The target is a putative ArsR family transcriptional regulator from Verrucomicrobiota.

Target sequence: MATKKVKADRCVTMLKALADEHRWDIVRTLLAESLSVSQLGERLGMPQPNVSKHLAILRAAGIVVTERVGKEVRGGIAAAFRAELSRNKNRLDLGCCSFDFNAARK

Starting binder sequence: SVDEEIDALLEAMRQLMDALQSRFGGDKKGRKRMLALMKFAADQFEETLDELEEMEEEEEEEQ

Co-folded model of the target and the binder:
Amino acid sequence: MATKKVKADRCVTMLKALADEHRWDIVRTLLAESLSVSQLGERLGMPQPNVSKHLAILRAAGIVVTERVGKEVRGGIAAAFRAELSRNKNRLDLGCCSFDFNAARK
Amino acid sequence: SVDEEIDALLEAMRQLMDALQSRFGGDKKGRKRMLALMKFAADQFEETLDELEEMEEEEEEEQ
């Protein structure tokens, strides 16, 4: 019971974090390469404060990590999240849903 | 049992999310609709999980 409930809660948390047009685009982009906040904003046509806000939400859900590199903050996919994808050939399997990110690379 | 109901809920959620991606995941406009429906479904699944947890707590107290 507790273990299944924890897995279900985690899935809902990640799904809610990913069920946003902008956050979906950020994750797709970061799966291909790590980028700074300014690079994400430029690539996606998104103001940097909005990128930072979305990265914070994704970070809280355990999908993204950020680190300071020089003067910039760079975003990347969290190691645990990427390990799940590597096991499934870039297909995210949350237990309650699965996402195919291979097509999104185009 | 409550465990079996949670398993069934997770499978139903998986099937729904797969169907949404199949039907709506092909372009940006469809993806926006897909994501809105996914959020709504996630909220509903969360409510159901909370109800199932409440039922299990009641069963434990009776035993």

All structures and binding outcomes here are computed predictions, not measurements.

Trial 1. The template, meaning the best design so far, is the starting binder. Its Leu16, in helix 1, makes no steady target contact. Does Leu16Ile cost us anything in predicted binding?

Result: No cost; predicted binding holds and the template stays. Isoleucine makes no steady contact either, and probably preserves the local hydrophobic character.

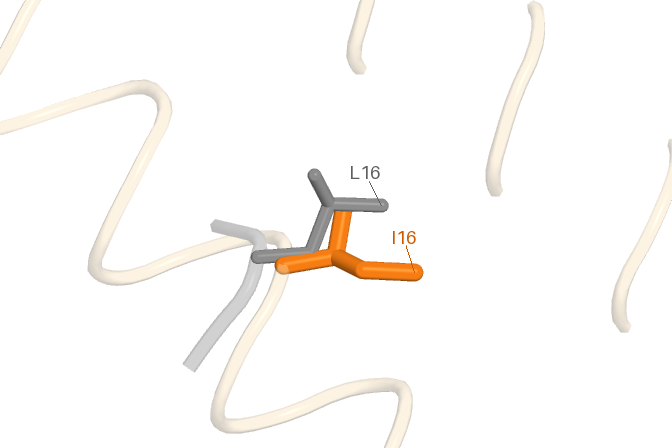
Leu16Ile, with the old side chain gray and the new one orange; target residues, blue in these close-ups, are too distant to appear. Throughout, dashed lines are the polar contacts of just the one model drawn; only those that persist from model to model count as bonds in the text.

Trial 2. Binder Lys39, in helix 2, grazes target Ala19. True or false: relative to the template, Lys39Arg would favor binding.

Result: False; predicted binding is essentially unaffected, and lysine stays. Arginine keeps both the positive charge and the glancing contact.

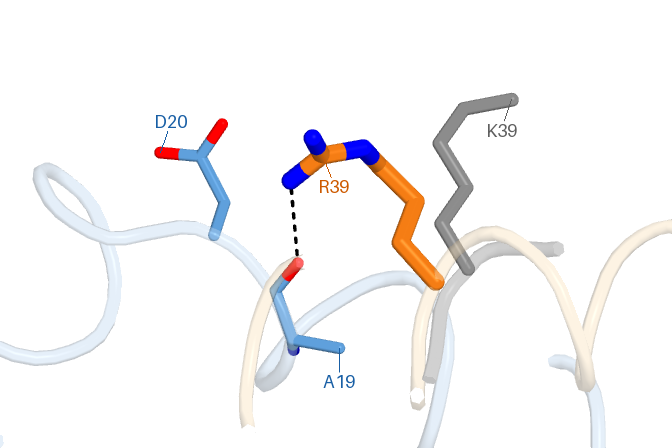
Lys39Arg with target Ala19 and Asp20.

Trial 3. Binder Leu49, in helix 2, rests against target Ala8. Does Leu49Ala confer improved recognition of the target?

Result: No; modelled recognition is about the same, and leucine stays. Alanine touches target Lys5 instead, while binder Met13 leaves target Cys96. Binder Asp50 gains a salt bridge to Lys5 but approaches the like-charged target Asp9, so gains and losses may cancel.

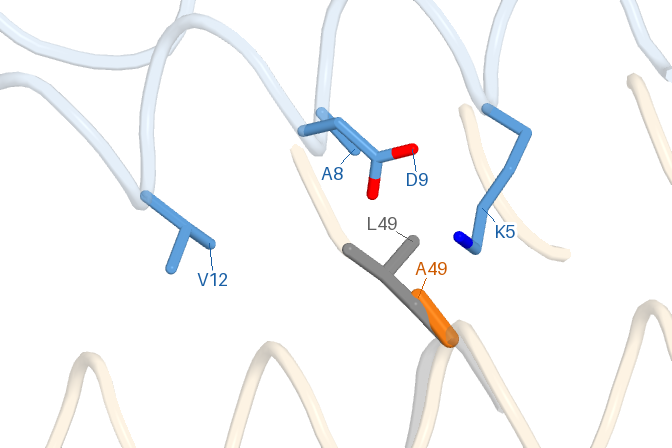
Leu49Ala with target Lys5, Ala8, Asp9 and Val12.

Trial 4. Binder Lys28, in helix 2, only brushes target Glu21. Does Lys28Gln disrupt the binder's association with the target?

Result: No, predicted association is unaffected, and the template stands. Glutamine has no steady contact, and binder Arg14 picks up target Cys97. The lysine's charge apparently contributed little.

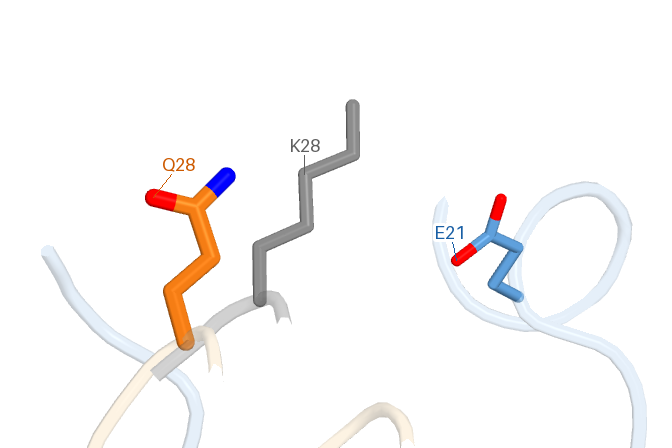
Lys28Gln with target Glu21.

Trial 5. Binder Met17, in helix 1, lies against target Leu15 and Cys97. Does Met17Asp cost us anything in predicted binding?

Result: No cost; predicted binding holds, though the mutation is not adopted. Aspartate loses Leu15, keeps Cys97 and hydrogen-bonds to the backbone of target Ser98. That bond may offset the lost hydrophobic packing and a new approach between the like charges of binder Glu53 and target Asp9.

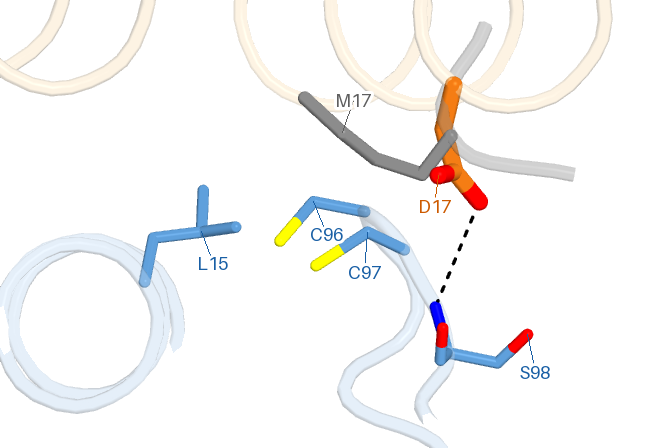
Met17Asp with target Leu15, Cys96, Cys97 and Ser98.

Trial 6. Binder Glu56, late in helix 2, touches target Met1. True or false: Glu56Gln would favor binding.

Result: False; computed binding barely changes, and glutamate stays. Glutamine loses the contact, suggesting that this touch at the target's chain end is dispensable.

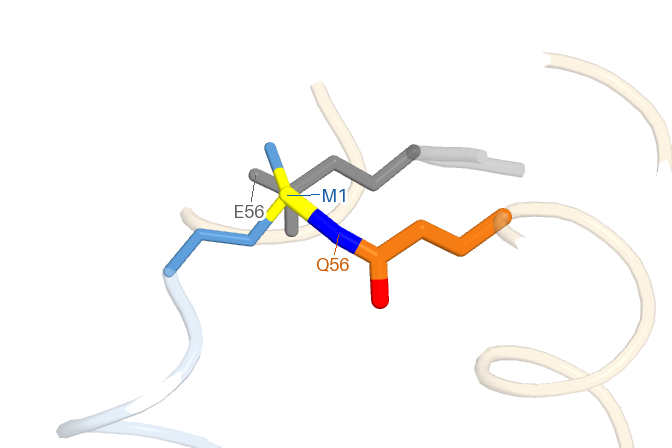
Glu56Gln with target Met1.

Trial 7. Binder Ala42, in helix 2, sits against target Leu15 and Lys16. Does Ala42Arg confer improved recognition?

Result: No, predicted recognition worsens sharply, and the mutation is dropped. The binder cannot be placed reliably. A long, positive side chain probably crowds the target helix where a methyl group fitted, and may also repel Lys16.

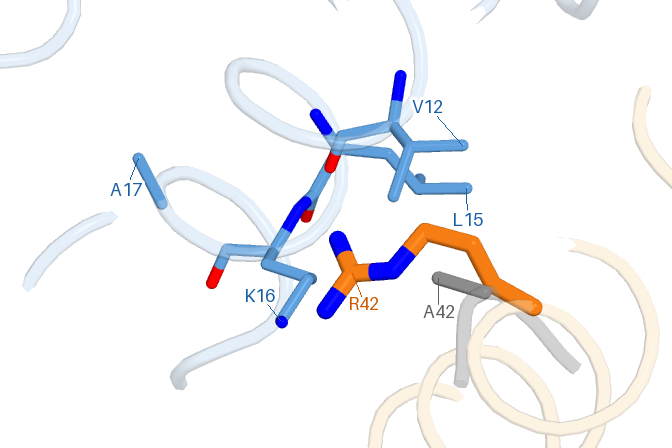
Ala42Arg laid onto the template's pose, with target Val12, Leu15, Lys16 and Ala17.

Trial 8. Binder Leu35, in helix 2, contacts target Ala19 and Trp24. Does Leu35Ile disrupt association?

Result: No, predicted association is strongly promoted, and this becomes the template. Isoleucine keeps both partners and adds target Asp20 and Glu21. Binder Met38 gains target Leu18 and Ala19, and binder Met17 gains target Phe99, while target Cys96 loses its contact with binder Met13 and its backbone hydrogen bond with binder Arg14. Branching nearer the backbone seems to fit this loop and helix better, letting the neighboring methionines settle onto hydrophobic surface.

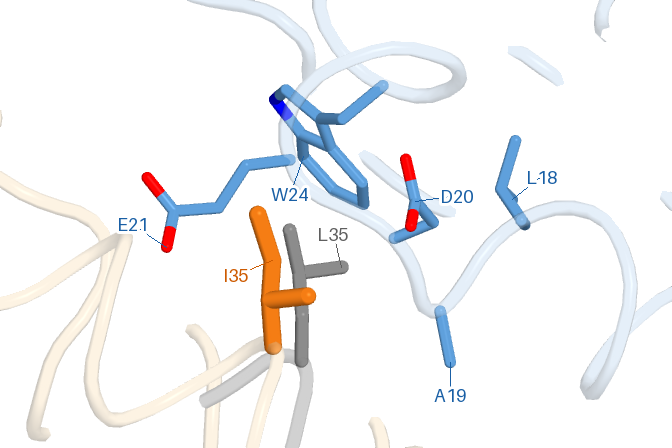
Leu35Ile with target Leu18, Ala19, Asp20, Glu21 and Trp24.

Trial 9. Binder Phe24, in helix 1, has no steady target contact. Does Phe24Asn cost us anything in predicted binding?

Result: Yes, much predicted binding is lost, so phenylalanine stays. Asparagine has no steady contact either. Some polar contacts appear elsewhere, but binder Met17 loses target Phe99. Direct contacts do not explain the drop; the ring may brace the binder's own fold.

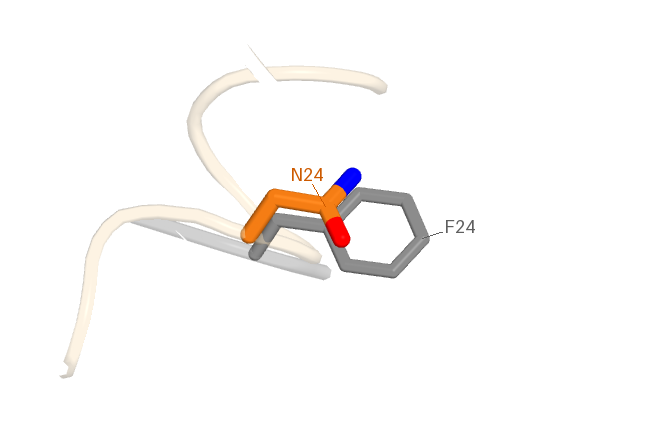
Phe24Asn, with no target residue near enough to draw.

Trial 10. Binder Met13, in helix 1, now leans on target Cys11. True or false: Met13Arg would favor binding.

Result: False; it is predicted to disfavor binding heavily, and is discarded. No reliable arrangement of the complex emerges. Arginine likely forces a charge into a site suited to a flexible, nonpolar side chain.

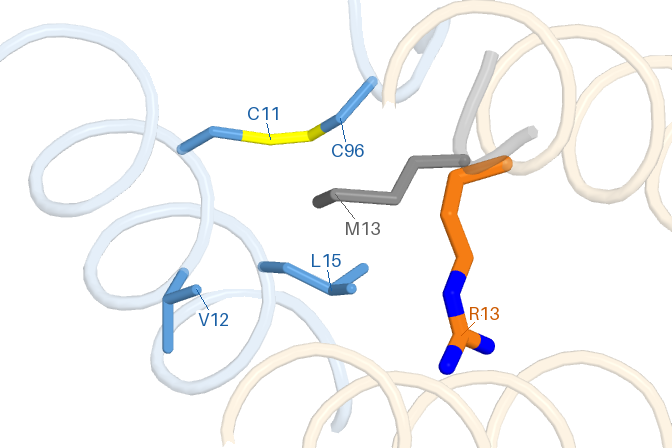
Met13Arg with target Cys11, Val12, Leu15 and Cys96.

Trial 11. In the current template, binder Ala42 touches target Leu15. Does Ala42Ile confer improved recognition?

Result: No, modelled recognition worsens, and alanine stays. Isoleucine reaches target Leu15 and Lys16, and binder Lys39 meets target Ala19, but binder Met38 loses target Leu18. Since arginine also fared poorly here, space is probably limited even for an uncharged side chain.

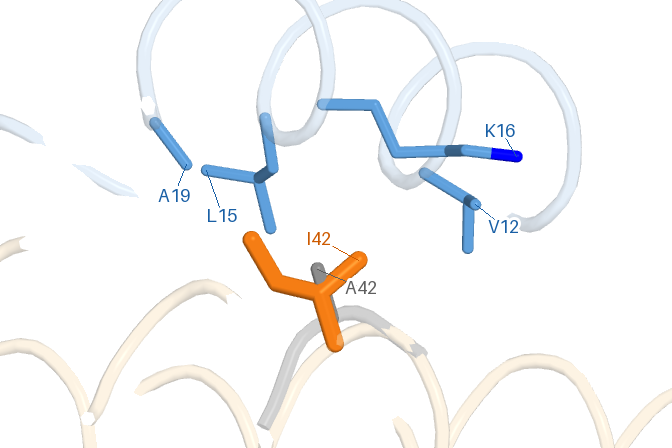
Ala42Ile with target Val12, Leu15, Lys16 and Ala19.

Trial 12. Binder Arg33, in helix 2, makes no lasting contact with the target. Does Arg33Glu disrupt association?

Result: Yes, predicted association is severely disrupted, and arginine stays. Glutamate also lacks a steady contact, yet the interface shifts. Binder Met38 trades target Leu18 and Trp24 for Leu15, and binder Gln21 stops packing against target Phe99. The charge reversal may upset interactions within the binder, though the contacts cannot establish this.

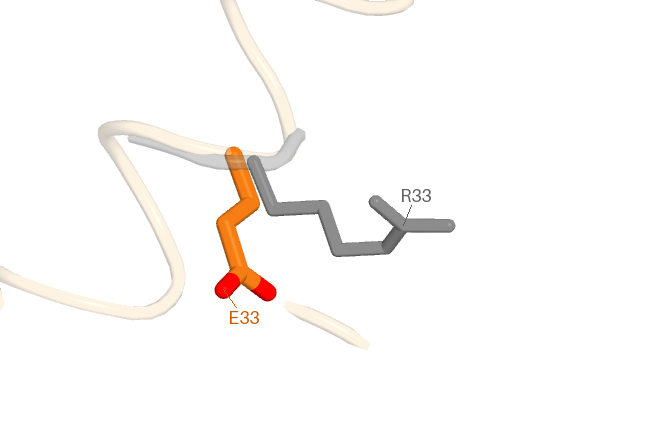
Arg33Glu, with no target residue in drawing range.

Trial 13. Binder Asp50, in helix 2, has no steady target partner in this template. Does Asp50Asn cost us anything in predicted binding?

Result: No cost; predicted binding holds, and the template is unchanged. Asparagine finds no partner either, so the charge seems unimportant in this pose.

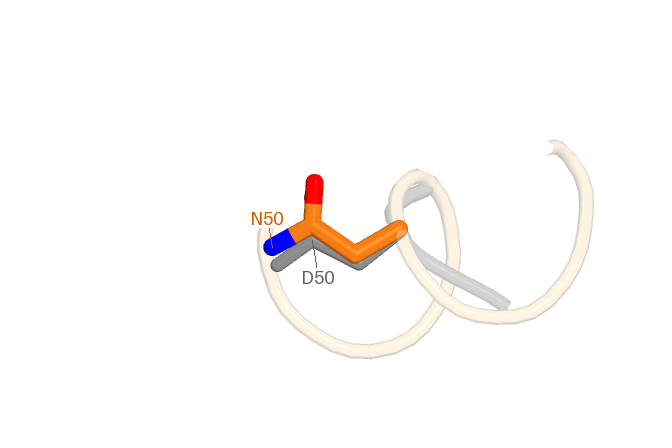
Asp50Asn, with no target residue close enough to show.

Trial 14. Binder Leu49 now contacts target Ala8 and Asp9. True or false: Leu49Val would favor binding.

Result: False; it is expected to disfavor binding strongly, and leucine stays. Valine keeps only Ala8. Binder Leu10 and Arg14 gain contacts around target Cys96, while binder Met13, Met17 and Met38 lose target Cys11, Phe99 and Leu18, respectively. Alanine was tolerated on the earlier template, so size alone is an unlikely explanation. Valine's branched shape may seat the helix differently.

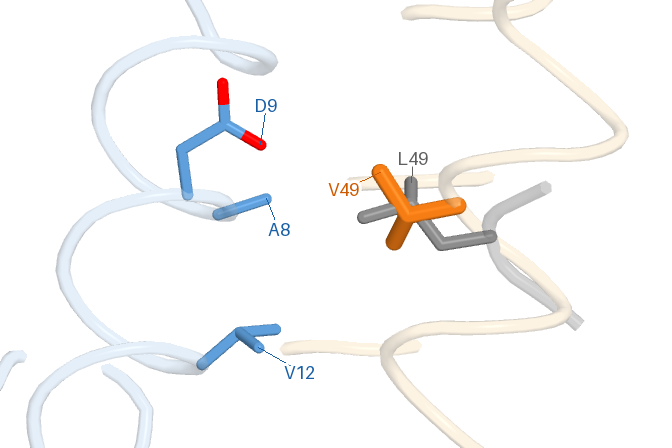
Leu49Val with target Ala8, Asp9 and Val12.

Trial 15. Binder Asp7, in helix 1, rests against target Lys4 and forms a salt bridge with it. Does Asp7Ser confer improved recognition?

Result: No; computed recognition is unaffected, and aspartate stays. Serine hydrogen-bonds to Lys4, while binder Asp3 takes over the salt bridge and bonds to the backbone of target Met1. The neighboring acid probably compensates.

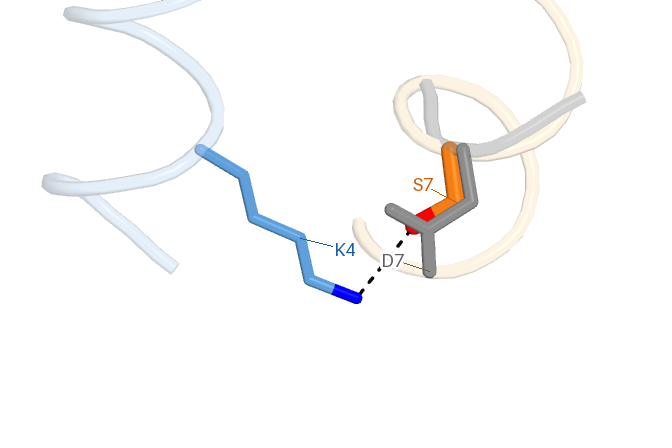
Asp7Ser with target Lys4.

Trial 16. Binder Glu46, in helix 2, lies against target Val12 and Lys16, forming a salt bridge with the latter. Does Glu46Tyr disrupt association?

Result: Yes, modelled association is badly disrupted, and glutamate stays. The variant has no dependable placement on the target. Tyrosine removes the charge that paired with Lys16 and adds a bulky ring, and either could be responsible.

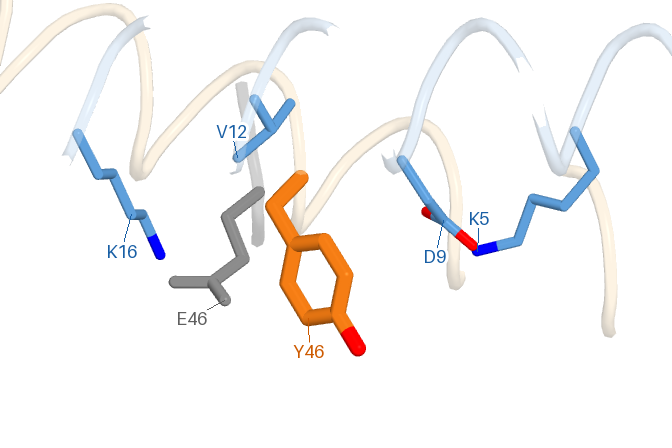
Glu46Tyr with target Lys5, Asp9, Val12 and Lys16.

Trial 17. Binder Asp27, in the loop between the helices, skims target Lys106. Does Asp27Lys cost us anything in predicted binding?

Result: No cost; predicted binding holds, and the template stands. Lysine makes the same faint contact, apparently too peripheral for a charge reversal to matter.

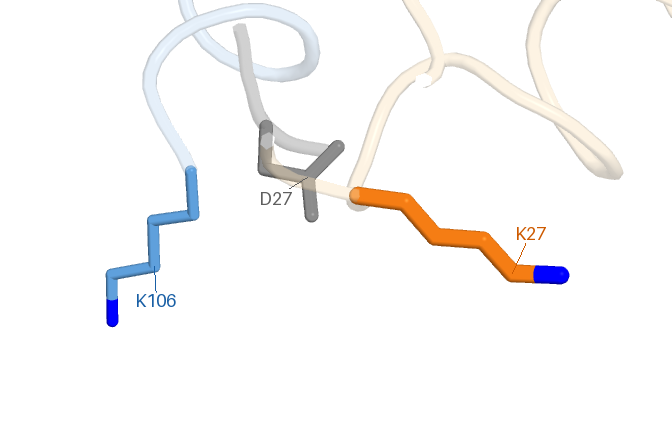
Asp27Lys with target Lys106.

Trial 18. Binder Leu49 still touches target Ala8 and Asp9. True or false: Leu49Phe would favor binding.

Result: True; predicted binding improves, and the template now carries Leu35Ile/Leu49Phe. The ring spans target Lys5, Ala8 and Val12. Binder Leu10 gains target Lys7, and binder Asp50 forms a salt bridge with Lys5, though it nears Asp9. Alanine produced the same Asp50 contacts without benefit, so the gain probably comes from the ring covering more nonpolar surface than alanine, valine or leucine does.

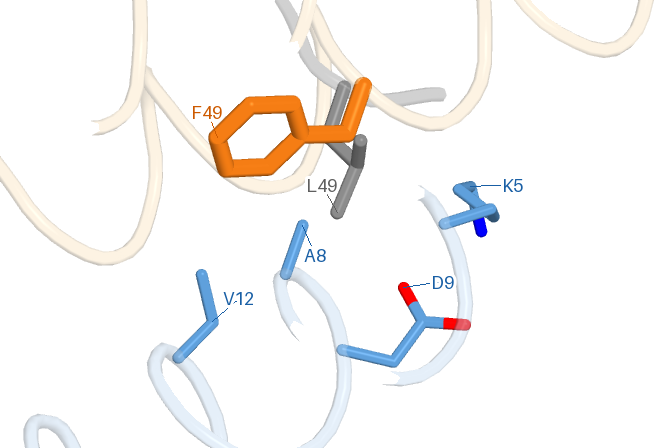
Leu49Phe with target Lys5, Ala8, Asp9 and Val12.

Trial 19. Binder Ile35 nestles against target Ala19, Asp20, Glu21 and Trp24. Does Ile35Phe confer improved recognition?

Result: No, predicted recognition worsens greatly, and isoleucine stays. Phenylalanine touches the same residues, but binder Met13 exchanges target Cys11 and Leu15 for Cys96, and binder Met17 loses target Phe99. New polar bonds from binder Arg14 to target Asp93 and Cys96 do not make up the difference. With isoleucine ahead of both leucine and phenylalanine, this site seems to select for an exact shape.

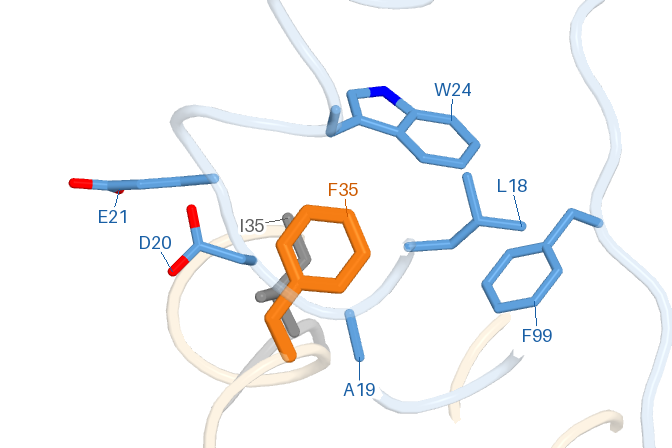
Ile35Phe with target Leu18, Ala19, Asp20, Glu21, Trp24 and Phe99.

The best design overall is Leu35Ile/Leu49Phe, with a confidently modelled interface and far better predicted binding than the starting binder.

Final sequence: SVDEEIDALLEAMRQLMDALQSRFGGDKKGRKRMIALMKFAADQFEETFDELEEMEEEEEEEQ

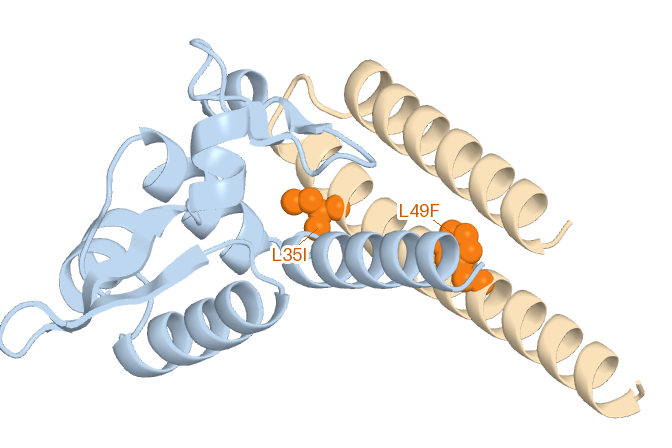
The whole final complex, with the target pale blue, the binder pale orange and the side chains that differ from the start as orange spheres.

The predictions favor a binder whose helix 2 fits the target closely. Position 35 does best with isoleucine against target Ala19 to Glu21 and Trp24, and position 49 with an aromatic ring across target Lys5, Ala8 and Val12. Between them, the models prefer a small alanine at 42 and a glutamate at 46 paired with target Lys16.

Binder Met13, Met17 and Met38 supply nonpolar packing around target Cys11, Leu15, Trp24 and Phe99, although position 17 tolerated aspartate in the starting binder. Several poor variants shed some of this packing while gaining a backbone bond to target Cys96, so that bond appears a poor substitute. Peripheral binder positions 7, 27, 28, 39 and 56 accept the polar substitutions tried.

The predictions argue against arginine at 13, bulk at 42, phenylalanine at 35, tyrosine at 46 and valine at 49. They also favor keeping binder Phe24 and Arg33, which matter despite having no steady contact with the target.